# Reading a Nanobody Interface on Chorismate Mutase

A proline marks this site on chorismate mutase from *Treponema*. Its nonpolar ring sits in a helical stretch near the end of the chain, close to a valine, a glutamine and an arginine. The binder is a nanobody (VHH). Every structure and binding outcome described here is computed, and none is a laboratory measurement.

Target sequence: MNGKRLYCIRGAVCCENTKDSIQENVGLLCAKVFRENMISAESLVNIQFTVTPDLDALNPATALRHYDTGVDTSAVPLFCSQEPVVRNMLPKVVRLMVTAYLPEGTAVVPSYLNGAQVLRPDLGRGSSV

Starting nanobody: QLQLVESGGGLVQPGGSLRLSCEASGFIFTDYVMGWYRQAPGKQRELVAFIFSDGSAFYADSVKGRFTISRDNAKNTVYLQMNSLRPEDTAIYYCAAIKYTDDFALIYWGKGTPVTVSS

Predicted structure:
Amino acid sequence: MNGKRLYCIRGAVCCENTKDSIQENVGLLCAKVFRENMISAESLVNIQFTVTPDLDALNPATALRHYDTGVDTSAVPLFCSQEPVVRNMLPKVVRLMVTAYLPEGTAVVPSYLNGAQVLRPDLGRGSSV
Amino acid sequence: QLQLVESGGGLVQPGGSLRLSCEASGFIFTDYVMGWYRQAPGKQRELVAFIFSDGSAFYADSVKGRFTISRDNAKNTVYLQMNSLRPEDTAIYYCAAIKYTDDFALIYWGKGTPVTVSS
């Protein structure tokens, strides 16, 4: 494996329930994850999405397929499921997990955008990862 | 039992100011991210601002520069100072308490306090 191993990188973004909002925010989230982790098309194994039930205007996988992230994702398996419905869950969130080969020892960088920062109050205000 | 009680809403003219308060009880206040959401008639509830226990804050673009969120951890109270109010700010404003647990976030809502901005 040329000094690479498999990593999982998490992220999330809040959206309004419209095609335009989901398209833009999911695209921006994916682009940021790819850039900050130096991801290439060859290193991607899959991308898994979850969506809260109040976001039904566009499938996040479709949003990614139609967004220029700077990385060709046309051959990457995408999977989308509904986030578990739990009382008091945070509304209007798309989450993702990117599975990719990266150099061994990489400190992966998760991304939380457009209000999703509340999901990781332990991150991003003075430390990375 | 977790409780959030909002106050300070009312009728105000465009360009005016209001200060919302939310008094919290039944939980360890500093364990929670506190925030404000709003819901205008016919629209979905939207984020306005939230504030972490260390005082750092996040604002929606629509209110940035006009609204200020703050918290008093000794009084278990979160505030929203709303300046330069516009008719588009008319909504029911909800206090929210958000706790990260087991890689999830849970959000708890107050009853809401109405704000009307009209001449």

Numbering runs sequentially along each chain, with no antibody scheme. At the start, the binder's CDR2 lies along the target from Asn114 to Arg125, a segment that includes the proline, Pro121. CDR3 touches the same segment and also reaches target Arg10, Asn88 and Leu90. Each step makes substitutions in the incumbent, the best nanobody so far.

## 1. Ser56Asp and Ala105Leu

What do Ser56Asp in CDR2 and Ala105Leu in CDR3 do together? Computed binding goes down sharply, and the start remains the incumbent.

Binder Ser56 hydrogen-bonds to target Arg125, while Ala105 grazes several target residues, including Leu90, Val118 and Leu119. The variant cannot be placed reliably. Leucine may overfill the space around the alanine, though either substitution could be responsible.

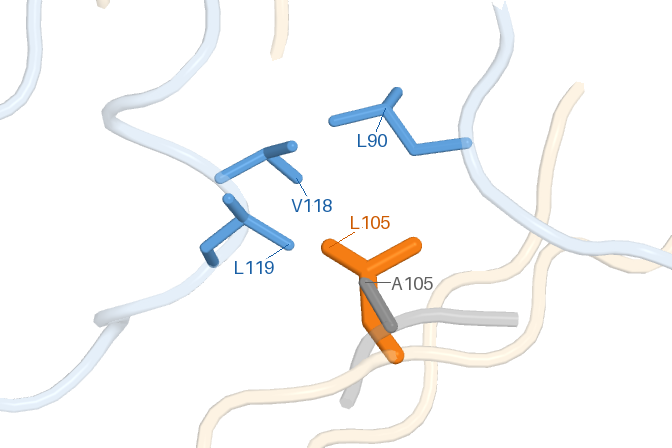
Ala105Leu beside target Leu90, Val118 and Leu119, with the old side chain gray, the new one orange and the target's residues blue. Here and below, any dashes link polar atoms that lie close in one sampled model; the text follows the consensus of the predictions, so the two can differ.

## 2. Phe52Trp

How does Phe52Trp in CDR2 fare? Predicted affinity is about level, so the incumbent stays.

Both rings rest against target Gln117 and Arg125, but tryptophan touches Val118 in place of Pro121. Exchanging one nonpolar contact for another may explain the tie.

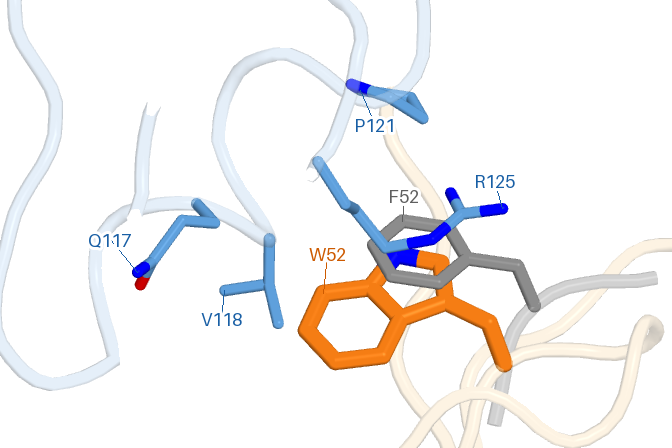
Phe52Trp among target Gln117, Val118, Pro121 and Arg125.

## 3. Val33Ile and Ile107His

What follows from Val33Ile in CDR1 with Ile107His in CDR3? The pair scores far below the incumbent and is dropped.

Binder Val33 only brushes target Val118 and Pro121. Binder Ile107 hydrogen-bonds through its backbone to target Asn88 and leans on Leu90. No dependable complex emerges for the variant. A polar histidine may suit that leucine poorly, but its effect is not isolated.

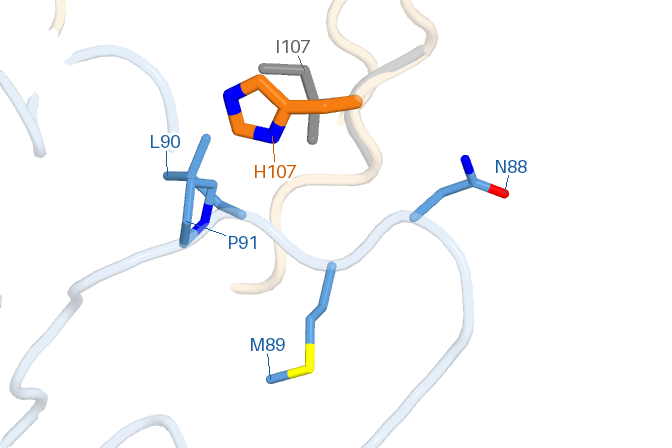
Ile107His, overlaid on the incumbent's pose, beside target Asn88, Met89, Leu90 and Pro91.

## 4. Asp54Tyr and Asp103Lys

Where do Asp54Tyr in CDR2 and Asp103Lys in CDR3 leave the design? It is expected to be a much weaker binder, and the incumbent holds.

Both aspartates form salt bridges, Asp54 with target Arg125 and Asp103 with target Arg10. The variant gives up both acids and has no trustworthy pose. Lysine also brings a positive charge toward Arg10, which plausibly repels it.

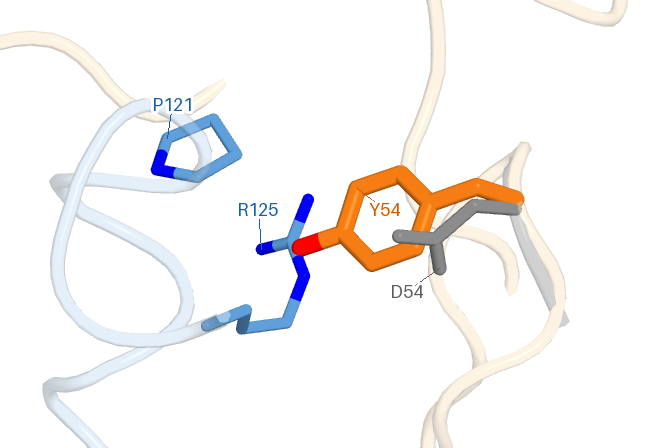
Asp54Tyr, overlaid on the incumbent's pose, near target Pro121 and Arg125.

## 5. Asp54Tyr and Phe58Tyr

What if Asp54Tyr comes with Phe58Tyr, also in CDR2? Predicted affinity rises, and this variant becomes the incumbent.

Binder Tyr54 trades the salt bridge for packing against target Gly124 and Arg125 and a hydrogen bond to the Pro121 backbone. Binder Tyr58 still touches target Asn114 and Gly115, adds Gln117, and hydrogen-bonds to the Gly115 backbone. Elsewhere, binder Phe50 meets target Gln117, binder Phe104 meets target Met89, and binder Asp102 forms a salt bridge with target Arg10.

Neither tyrosine earns sole credit, but tolerance of Tyr54 here points to Asp103Lys as the likelier problem in step 4.

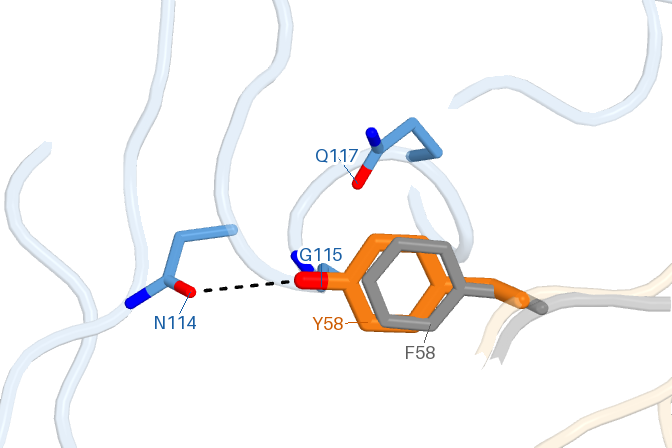
Phe58Tyr beside target Asn114, Gly115 and Gln117.

## 6. Tyr54Asn and Asp103Phe

How does the design respond to Tyr54Asn in CDR2 and Asp103Phe in CDR3? Computed binding goes down steeply, so neither is kept.

Binder Asp103 lies against target Arg10 and Tyr112, hydrogen-bonding to Tyr112 and, through backbone, to Arg95. Phenylalanine offers no charge or polar group to this patch, and asparagine lacks the broad ring of Tyr54. Either loss could explain why the variant has no reliable placement.

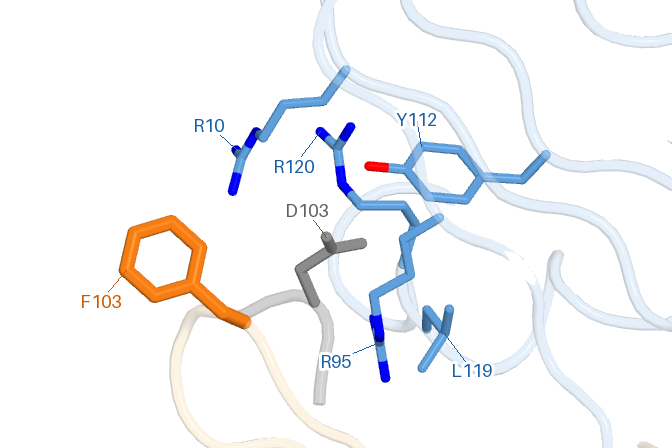
Asp103Phe among target Arg10, Arg95, Tyr112, Leu119 and Arg120.

## 7. Phe50Ile and Tyr54Asp

What comes of Phe50Ile and Tyr54Asp, both in CDR2? The variant scores far below the incumbent and is set aside.

Binder Phe50 spans target Gly115, Gln117 and Val118, a surface that a smaller, branched isoleucine may cover poorly. The Tyr54 ring is removed too, and with the new complex uncertain, the two effects cannot be separated.

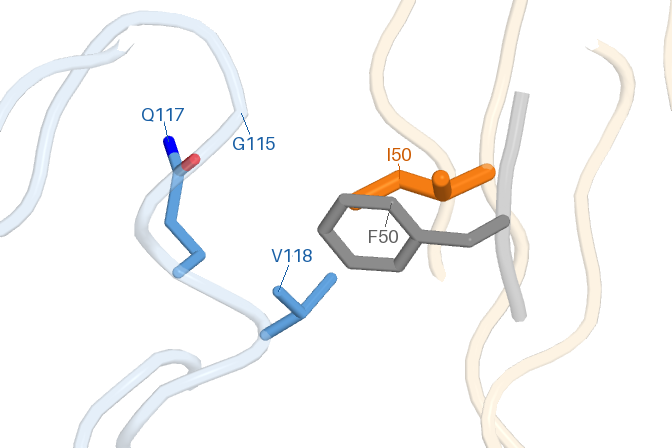
Phe50Ile beside target Gly115, Gln117 and Val118.

## 8. Tyr54Asp and Ile107Val

What happens when Tyr54Asp is paired with Ile107Val in CDR3? Predicted affinity falls, and the incumbent stays.

Binder Asp54 regains its salt bridge to target Arg125 at the expense of the tyrosine's contacts. Like isoleucine, Val107 bonds to the target's Asn88 backbone and touches Leu90. Binder Gln44 adds a hydrogen bond to the backbone of the target's own Asp54, and binder Trp109 meets target Pro91. These contacts do not explain the decline, though its smaller size suggests that Phe50Ile contributes to the loss in step 7.

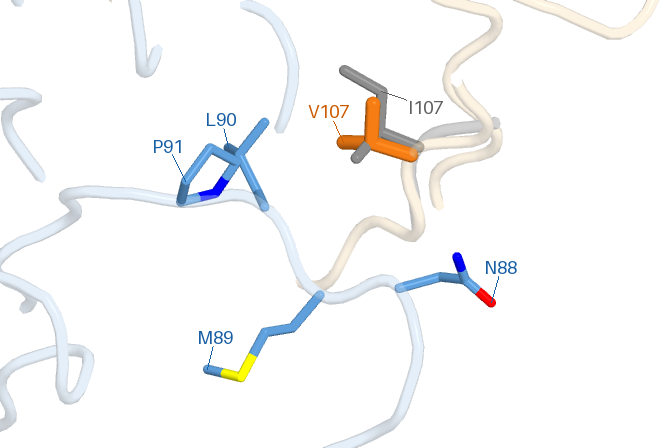
Ile107Val beside target Asn88, Met89, Leu90 and Pro91.

## 9. Tyr58Leu and Tyr100Leu

What is the effect of Tyr58Leu in CDR2 and Tyr100Leu in CDR3? The result is expected to be a far weaker binder and is discarded.

Binder Tyr58 covers target Asn114, Gly115 and Gln117 and bonds to the Gly115 backbone, while binder Tyr100 rests on target Pro121. Aromatic faces generally pair well with proline rings and flat peptide groups. Losing one or both may be why no convincing complex forms.

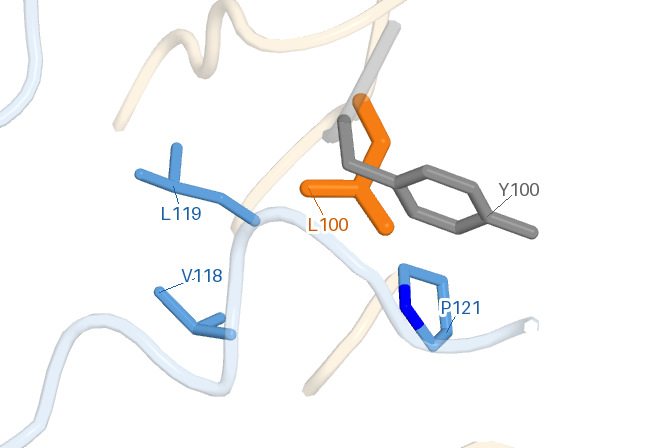
Tyr100Leu near target Val118, Leu119 and Pro121.

## 10. Ser53Asp and Tyr54Gln

How do the CDR2 neighbours Ser53Asp and Tyr54Gln fare? Computed binding goes far down, leaving the incumbent in place.

Binder Ser53 makes no lasting target contact, whereas Tyr54 engages target Pro121, Gly124 and Arg125. The variant's pose is unresolved. Glutamine may replace the ring poorly, or aspartate at position 53 may disturb the loop's shape.

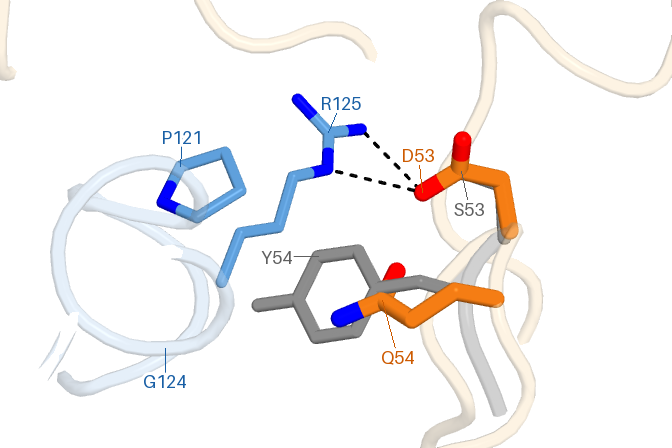
Tyr54Gln and Ser53Asp with target Pro121, Gly124 and Arg125.

## 11. Phe104Trp and Ile107Trp

What do Phe104Trp and Ile107Trp bring to CDR3? Predicted affinity falls a long way, and both are dropped.

Binder Phe104 sits against target Glu83, Val86 and Met89, while binder Ile107 holds target Asn88 and Leu90. The variant has no dependable fit. Extra bulk at either position may push CDR3 away from this target loop.

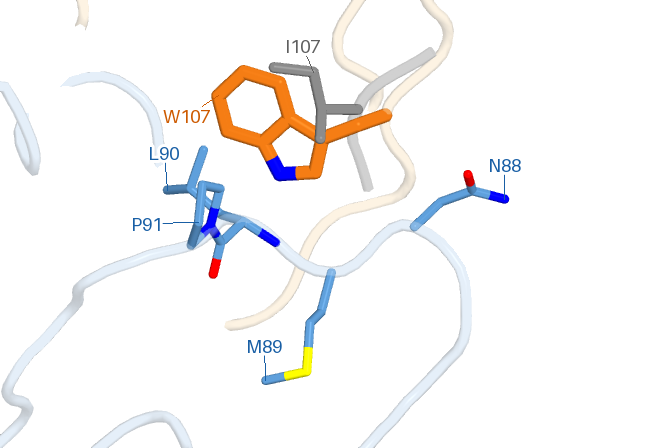
Ile107Trp, overlaid on the incumbent's pose, beside target Asn88, Met89, Leu90 and Pro91.

## 12. Phe52Leu

Where does Phe52Leu in CDR2 land? It scores above the incumbent and is carried forward with Tyr54 and Tyr58.

Phenylalanine here touches target Val118 and Pro121, and leucine keeps only Pro121. In the binder's framework, Gln44 gains a hydrogen bond to the target's Cys15 backbone and contact with Glu16, while binder Leu47 reaches target Gly115. Binder Val33 leaves target Val118, binder Phe50 leaves Gly115, and binder Tyr54 loses its bond to Pro121. The gain belongs to this one substitution, perhaps because a smaller side chain lets the nanobody settle differently.

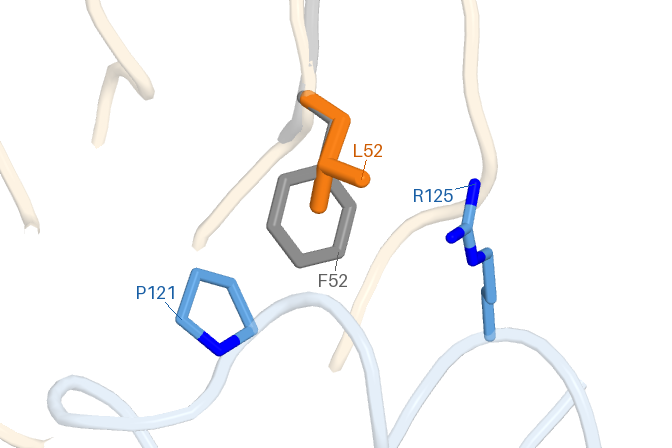
Phe52Leu near target Pro121 and Arg125, with the old binder overlaid on the new pose.

## 13. Tyr58Val and Tyr100Trp

What results from Tyr58Val in CDR2 and Tyr100Trp in CDR3? Computed binding goes down heavily, so the incumbent stands.

Binder Tyr58 packs against and hydrogen-bonds to target Gln117, whereas valine makes no consistent contact. Trp100 keeps the tyrosine's contact with target Pro121 and adds Asp122. Target Val118 loses binder Ile98 and gains binder Leu47. The missing ring at position 58 is a plausible cause, although Trp100 may contribute.

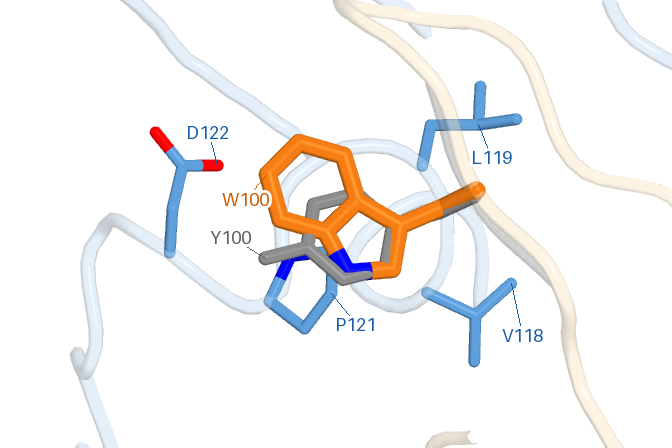
Tyr100Trp among target Val118, Leu119, Pro121 and Asp122.

## 14. Ile98Val and Ala105Gly

How does CDR3 take Ile98Val with Ala105Gly? The pair scores far below the incumbent and is not kept.

Binder Ile98 presses on target Val118, and Ala105 lightly touches that valine, Leu119 and the target's Asn88 loop. Each substitution removes just one carbon, yet the variant cannot be positioned with confidence. Packing around Val118 may thin out, or glycine may loosen CDR3.

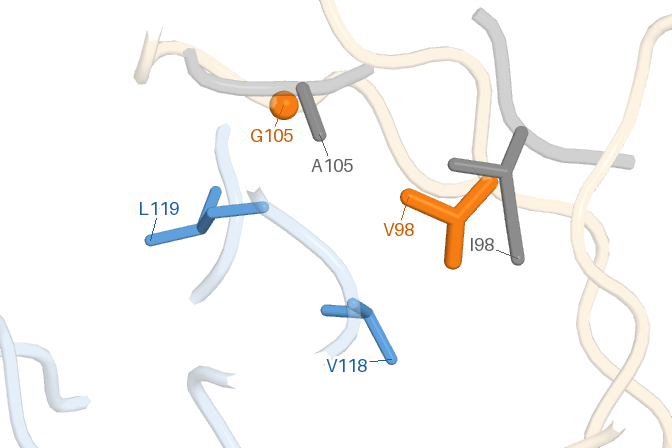
Ala105Gly and Ile98Val beside target Val118 and Leu119.

## 15. Phe50Thr and Tyr58Ile

What do Phe50Thr and Tyr58Ile mean for CDR2? Predicted affinity falls sharply, and the incumbent is unchanged.

Binder Phe50 now covers target Gln117, Val118 and Pro121, and Tyr58 also holds Gln117. No credible pose is found with both rings replaced. The shorter, branched side chains may be unable to span this surface.

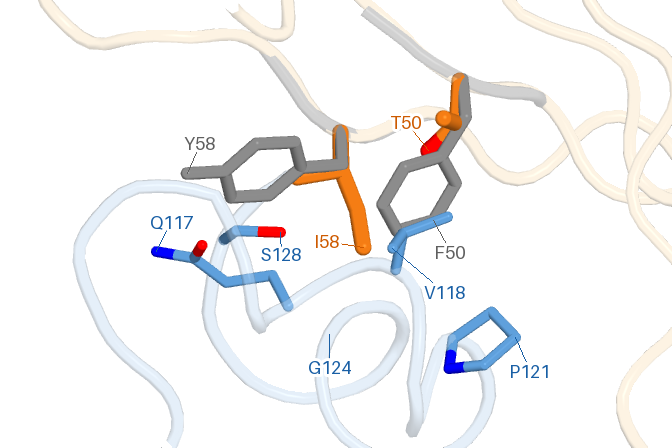
Tyr58Ile and Phe50Thr, overlaid on the incumbent's pose, near target Gln117, Val118, Pro121, Gly124 and Ser128.

## 16. Tyr54Asp and Tyr58Trp

How does Tyr54Asp fare alongside Tyr58Trp in CDR2? This variant is expected to be a stronger binder and becomes the incumbent.

By now Tyr54 has no persistent target contact, while aspartate packs against target Arg125 and forms a salt bridge with it. Trp58 stays on target Gln117 without the tyrosine's hydrogen bond, and binder Leu52 gains contact with Arg125. Tyr54Asp may cost less here than in steps 7 and 8, where the tyrosine has contacts to lose, but the credit cannot be divided between the two substitutions.

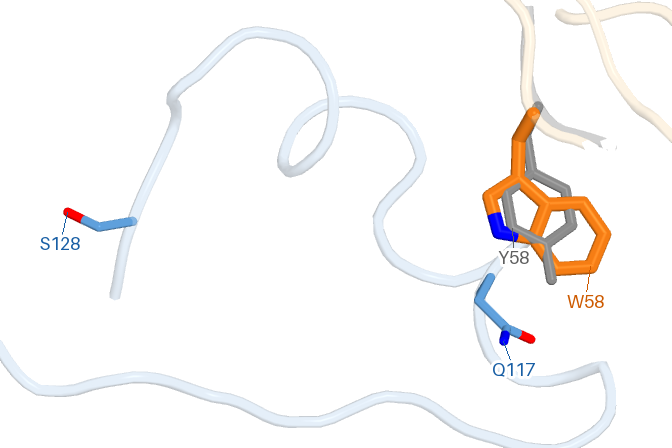
Tyr58Trp beside target Gln117 and Ser128.

## 17. Ala105Met

What does Ala105Met in CDR3 do alone? Computed binding goes down by a wide margin, and alanine stays.

Alanine skims target Asn88, Met89, Leu90, Val118 and Leu119, while methionine yields no reliable complex. Light contact with so many neighbours suggests a snug space. Leucine in step 1 fits that reading, and glycine in step 14 hints that the methyl group matters, though both come with second substitutions.

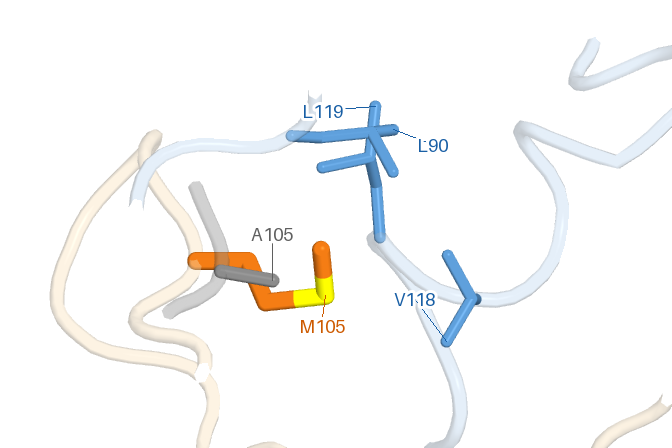
Ala105Met beside target Leu90, Val118 and Leu119.

## What this target wants

The best design comes from step 16 and scores far above the start, with a moderately confident predicted interface. Its net substitutions are Phe52Leu and Phe58Trp, since position 54 returns to aspartate.

Final nanobody: QLQLVESGGGLVQPGGSLRLSCEASGFIFTDYVMGWYRQAPGKQRELVAFILSDGSAWYADSVKGRFTISRDNAKNTVYLQMNSLRPEDTAIYYCAAIKYTDDFALIYWGKGTPVTVSS

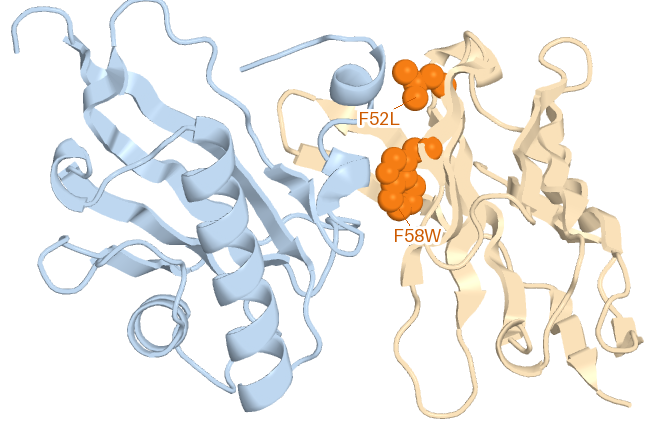
The final complex, with the target pale blue, the binder pale orange and the side chains changed by Phe52Leu and Phe58Trp as orange spheres.

The predictions favor a largely nonpolar cover over target Gln117, Val118 and Pro121, supplied by binder Phe50, Leu52, Trp58, Ile98 and Tyr100. Aromatic rings appear preferred at positions 50 and 58, although that evidence comes from paired substitutions. Leucine at 52 is the only isolated gain.

Around this patch, the predictions favor acids facing arginines, with binder Asp102 and Asp103 at target Arg10 and binder Asp54 at target Arg125. Tyrosine can also serve at 54, depending on its neighbours. Along the target's Val86 to Leu90 loop, the favored design uses the nonpolar or aromatic Phe104, Leu106, Ile107 and Tyr108, with a backbone hydrogen bond from Ile107 to target Asn88.

The clearest thing to avoid is a long side chain in place of binder Ala105. With less certainty, the predictions also disfavor lysine or phenylalanine at 103, histidine or tryptophan at 107, small branched residues at 50 and 58, and trimming positions 98 and 105 together.